# A nanobody against a polar, loop-rich face of mannose-6-phosphate isomerase

A surface rich in glutamines and charged side chains offers little hydrophobic area to bury, and each hydrogen bond made to it must replace one made to water. That was the problem at this site on mannose-6-phosphate isomerase from Pseudomonadota. All structures and binding effects described here were computed, not measured in a laboratory.

Target sequence: MIQPSQPDNPRTQRPWGWYETVSEAPGFKIKRIGVHPGQQISLQKHRHRAEHWVVVQGVAHVTLDEQVFDLTVGQACDIALGQVHRLANQTPDAVEIVEVQFGDELREDDIIRLSDDYGRL

Starting nanobody: QVQLVESGGGSVQAGGSLRLSCAASGNISRIDLMGWFRQGPGKEREGVASILRGNGKTYYTDSVKGRFTISQDNAKNTIYLQMNSLKPEDTAMYFCAGFSLYPYEDDYKGPANYWGRGTQVTVSS

Residues are numbered sequentially along each chain, not by an antibody scheme. Each candidate was made from the current lead and compared with it.

## The CDR loops around target Gly38 and Gln90

At the start, binder Leu33, Leu52, Tyr59 and Leu101 gathered around target Gln90. Binder Lys57 and Glu105 formed salt bridges with target Asp70 and Arg86, respectively.

G54R+G110A was tried first, and binding fell sharply, per the model. Neither binder glycine had made a steady target contact, yet the candidate could not be placed with confidence. Glycine permits unusual backbone angles, so loop shape may have suffered, but the contacts gave no explanation.

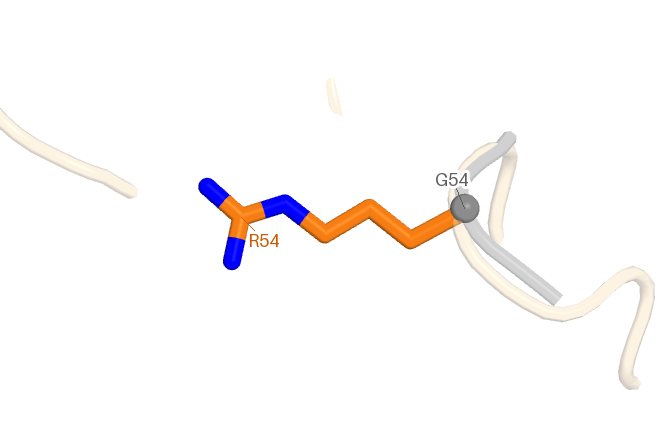
G54R is laid onto the earlier pose with no target residue near enough to draw; close-ups show old side chains gray, new ones orange and target residues blue. Each close-up shows one of several predicted models, with close polar atoms joined by dashes; only those that persist from model to model count as bonds in the text.

The predicted effect of L52I+F99L+S100Q was much weaker binding. Binder Leu52 had rested on target Gln90, Phe99 had covered target Pro37 and Gly38, and Ser100 had grazed that glycine. No reliable pose remained. A flat ring suits a proline-glycine surface, so its loss was a plausible cause, though not an isolated one.

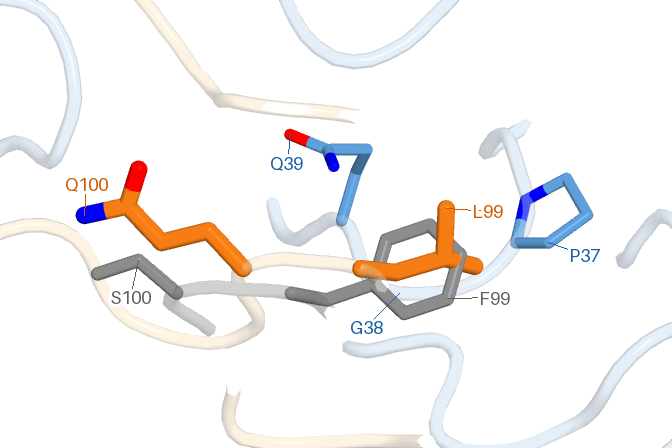
F99L and S100Q are shown beside target Pro37, Gly38 and Gln39.

The S100E+E105D candidate was dropped, being predicted to bind far worse. It shortened the binder acid that reached target Arg86 and added a charge near target Gly38. Either a stretched salt bridge or a poorly hydrated carboxylate might explain why no convincing complex emerged.

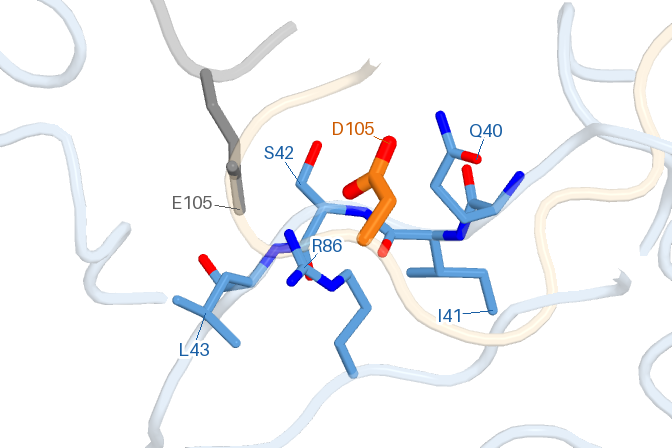
E105D is laid onto the earlier pose near target Gln40, Ser42 and Arg86.

With L52S+K57Y+Y102S, modelled binding dropped steeply. The swaps removed the binder's leucine against target Gln90, its positive charge opposite target Asp70, and its ring over target Gln40 and Arg86. The pose became uncertain, and no single loss could be blamed.

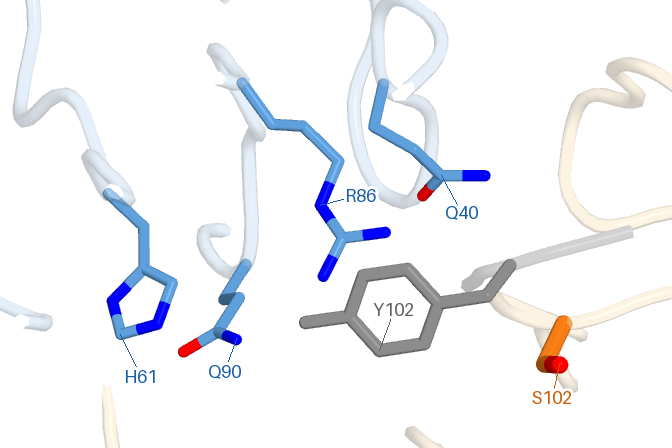
Y102S is overlaid on the earlier pose beside target Gln40, His61, Arg86 and Gln90.

The expected effect of L33I+N55S+A112P was far weaker binding. Binder Leu33 had leaned on target Gln90, Ala112 had brushed target Gln39, and Asn55 had lacked a steady partner. Proline may have distorted CDR3, but there was no trustworthy pose to check. The starting design remained the current lead.

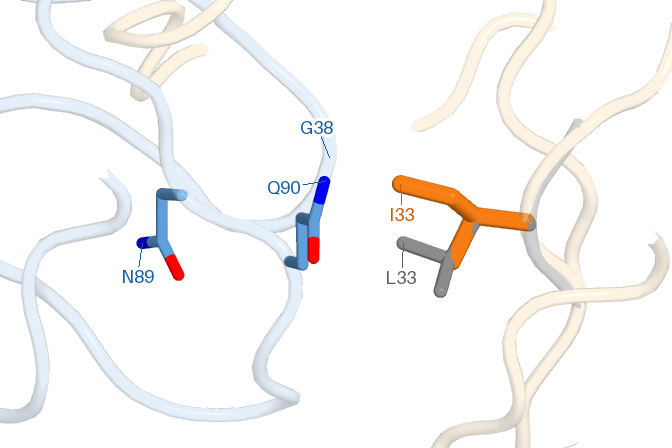
L33I is laid onto the earlier pose near target Gly38, Asn89 and Gln90.

## CDR3 and the strands bearing target Asp70 and Arg86

The D32N+P103D candidate was a keeper, predicted to bind better. Binder Pro103 had only skimmed target Gln40, whereas Asp103 formed a salt bridge with target Arg86. Binder position 32 had no steady contact before or after, making the new charge pair the likelier contributor, though this was not tested alone.

As the pose shifted, binder Asn113 gained a hydrogen bond to target Gln39, while some aromatic packing on target Pro37, Gln40 and Pro92 was lost. Both swaps were carried forward.

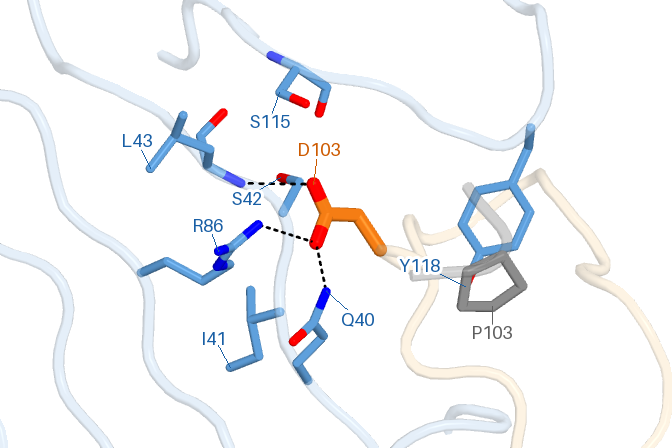
P103D is shown near target Gln40, Ser42 and Arg86, with the old binder laid onto the new pose.

Y59N+K109D was tried next, and computed binding fell a long way. Binder Tyr59 had hydrogen-bonded to target Asp70 while lying against target Gln90 and Thr91, and asparagine was probably too short to do both. The charge reversal at binder Lys109, which had no steady contact, may also have contributed to the lack of a dependable pose.

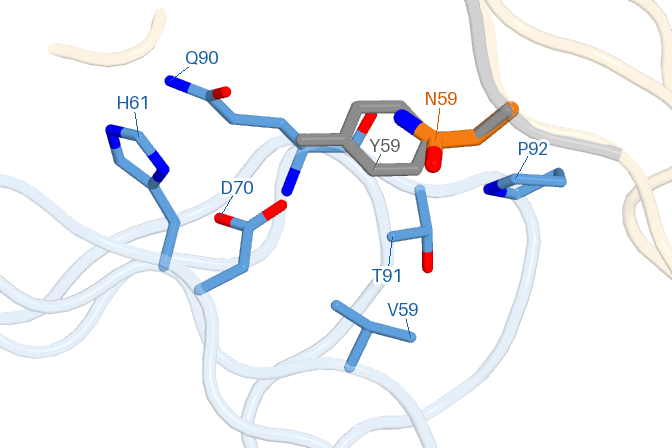
Y59N is overlaid on the earlier pose among target Asp70, Gln90 and Thr91.

The modelled result of L101T+Y104D was much weaker binding. Binder Thr101 still touched target Gln40 but lost leucine's backbone hydrogen bond to it, along with the packing on target Gly38. Binder Asp104 paired with target Arg113 and bonded through its backbone to target Ser42, which tyrosine had merely grazed. However, the pose moved, and binder Tyr59 let go of target Asp70 and Gln90. The gains apparently did not repay these losses.

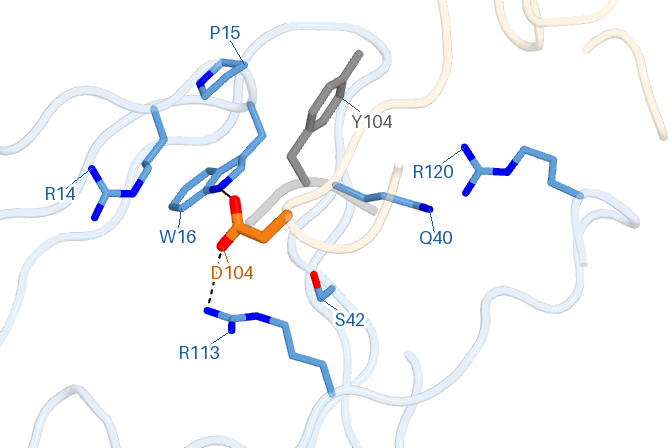
Y104D is shown with target Trp16, Gln40, Ser42 and Arg113.

The D103F+Y104M candidate was set aside, with far worse predicted binding. Binder Met104 settled against target Ser42 and Arg113, but Phe103 found no steady partner. The salt bridge from that position to target Arg86 disappeared, as did binder Asn113's bond to target Gln39. Added hydrophobic bulk seemed a poor substitute for these polar pairings.

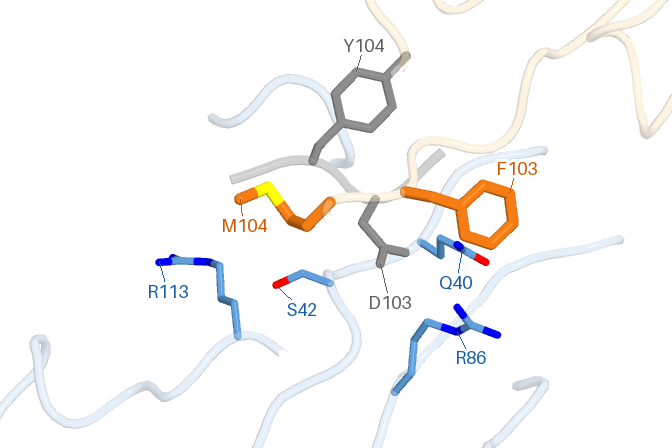
D103F and Y104M appear near target Ser42, Arg86 and Arg113, with the old binder laid onto the new pose.

With L33I+G54R+Y102G, binding rose, per the model. Binder Tyr102 had by then only brushed target Gln40 and Asp117, whereas Gly102 hydrogen-bonded to both through its backbone. Removing the ring may have let the main chain approach. Binder Ile33 kept the contact with target Gln90, and Arg54 had no steady partner. In the shifted pose, binder Tyr104 and Tyr108 gained packing on target Leu43 and Gly119, respectively.

All three swaps entered the current lead. L33I and G54R had each appeared in a rejected candidate, a reminder that a failed combination does not condemn every swap in it.

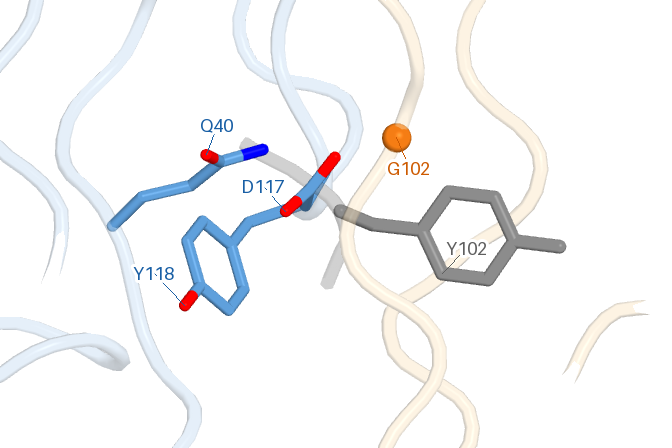
Y102G is shown beside target Gln40, Asp117 and Tyr118.

## The far end of CDR3 and the CDR2 face

The expected effect of K109Q+G110A was weaker binding. Binder position 109 still made no steady contact, and Ala110 lost glycine's faint touch on target Asp117. Binder Leu101 gained packing on target Gln39, but Tyr108 left target Gly119, suggesting that this end of CDR3 sat less snugly.

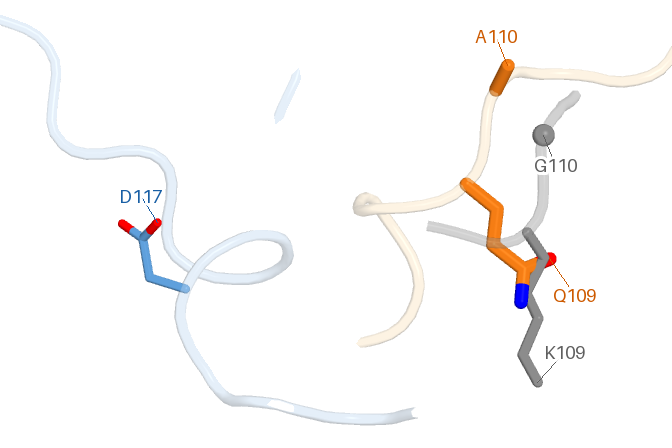
K109Q and G110A are shown with target Asp117.

The L52V+K109Q candidate was dropped, being predicted to bind worse. Binder Val52 still rested on target Gln90, to which binder Tyr59 gained a hydrogen bond. The cost may have lain in CDR3, where the shifted pose broke binder Gly102's bond to target Asp117 and Tyr108's contact with target Gly119.

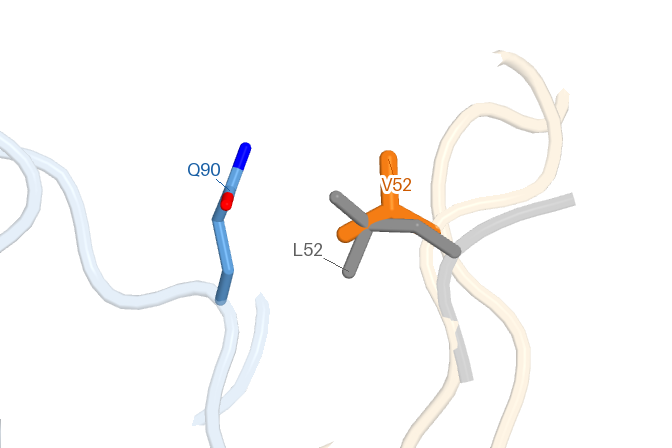
L52V is shown against target Gln90.

S100P+G110A was tried, and modelled binding fell sharply. Binder Ser100 had no steady contact in the current lead and Gly110 only grazed target Asp117, so direct contacts hardly explained the loss of a credible pose. Proline's restricted backbone may have disrupted the loop.

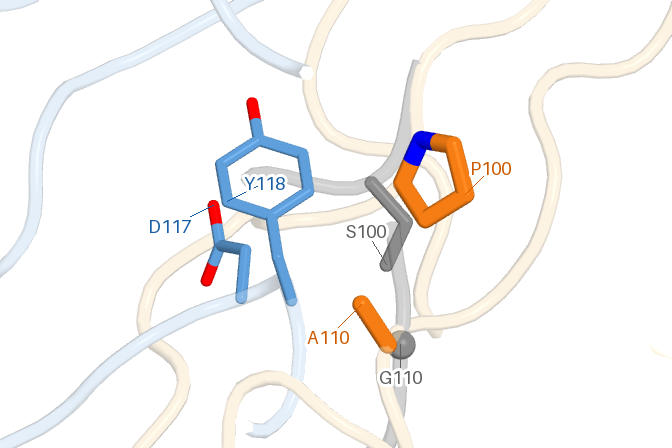
S100P and G110A are laid onto the earlier pose with target Asp117 and Tyr118.

The computed effect of Y59E+Y108S was far weaker binding. The binder lost one ring from target Gln90 and Thr91 and another from target Asp117, Tyr118 and Gly119, and could no longer be placed reliably. Glutamate also put a negative charge where tyrosine had bonded to target Asp70, probably adding repulsion.

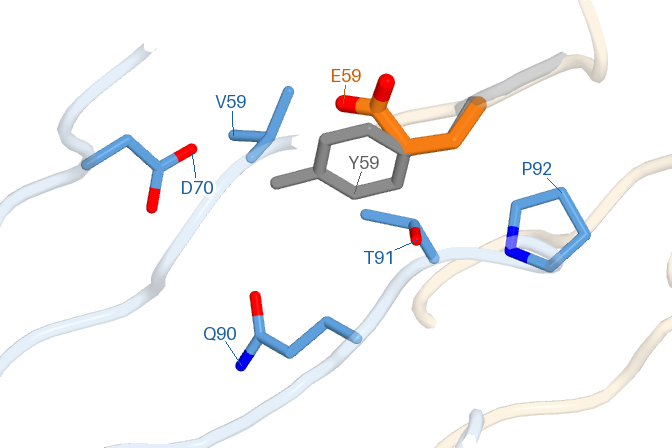
Y59E is overlaid on the earlier pose near target Asp70, Gln90 and Thr91.

The L52V+K109Q+G110A candidate brought no clear gain or loss in predicted binding, and the current lead stood. Binder Val52 stayed on target Gln90 and Tyr59 gained a hydrogen bond to it, while packing on target Gly38 and Leu43 was lost. Binder Gln109 and Ala110 had no steady partners. Two pairs drawn from these swaps had each fared worse, so their effects appeared to depend on one another.

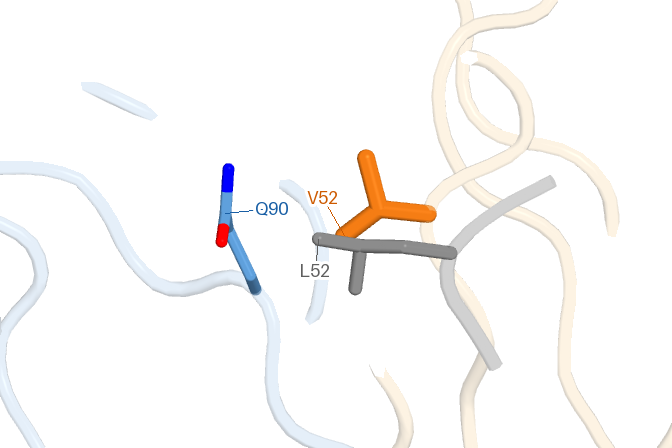
L52V is drawn next to target Gln90.

With L52N+G110A, binding rose, per the model. Binder Leu52 had simply pressed against target Gln90, but Asn52 hydrogen-bonded to it, as one amide readily does with another. Binder Ala110 traded glycine's glancing contact with target Asp117 for packing on target Pro15, a suitable surface for a methyl group. In the shifted pose, binder Tyr59 added packing on target Asp70, and Leu101 left target Gly38. Both swaps were kept, and neither could be credited alone.

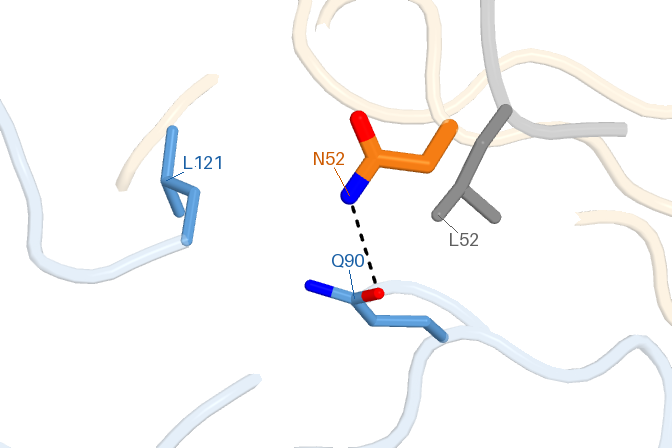
L52N is shown with target Gln90 and Leu121.

The expected result of Y59H+D107L was weaker binding. Binder His59 lay against target Thr91 and Pro92, without tyrosine's hold on target Asp70 and Gln90. Binder Asp107 had hydrogen-bonded to the side chain and backbone of target Ser42 and paired with target Arg113. Leucine instead touched target Leu43 and made a backbone bond to target Arg86. These and other new CDR3 contacts apparently could not replace the lost polar network, and neither swap was kept.

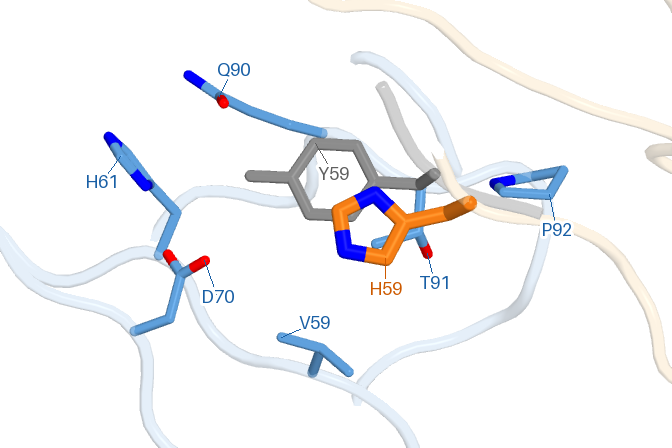
Y59H is shown among target Asp70, Gln90, Thr91 and Pro92.

## The whole interface

The best design carried D32N+L33I+L52N+G54R+Y102G+P103D+G110A. It had a confidently modelled interface and was predicted to bind far better than the start.

Final sequence: QVQLVESGGGSVQAGGSLRLSCAASGNISRINIMGWFRQGPGKEREGVASINRRNGKTYYTDSVKGRFTISQDNAKNTIYLQMNSLKPEDTAMYFCAGFSLGDYEDDYKAPANYWGRGTQVTVSS

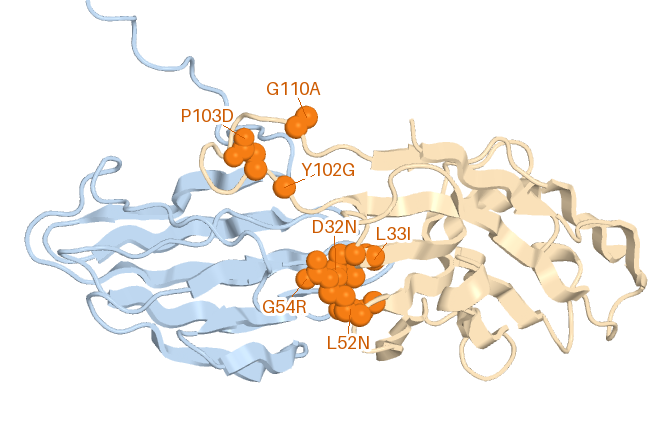
The final complex is shown with the target pale blue, the binder pale orange and side chains that differ from the start as orange spheres.

The predictions favored surrounding target Gln90 with both packing and hydrogen bonds, supplied by an aliphatic side chain at binder position 33, small polar ones at 50 and 52, and tyrosine at 59. That tyrosine and binder Lys57 also held target Asp70, while binder Thr61 bonded to target Asp93. Binder Phe37 and Phe99 laid their rings on target Pro37, and Leu101 rested on target Gln40.

Further along CDR3, they favored an acid at binder position 107 for target Ser42 and Arg113. Binder Tyr104 met target Asp116, Tyr108 met target Arg14, Ala110 met target Pro15, and Asn113 bonded to target Gln39. Binder Gly102 and Asp103 arrived with predicted gains, although their early contacts were not among the final design's main ones.

The predictions argued against replacing binder Tyr59 or Ser100, introducing proline into CDR3, and trading paired acids for hydrophobic side chains. Each of these cautions came from combined swaps, so none was established for a single residue.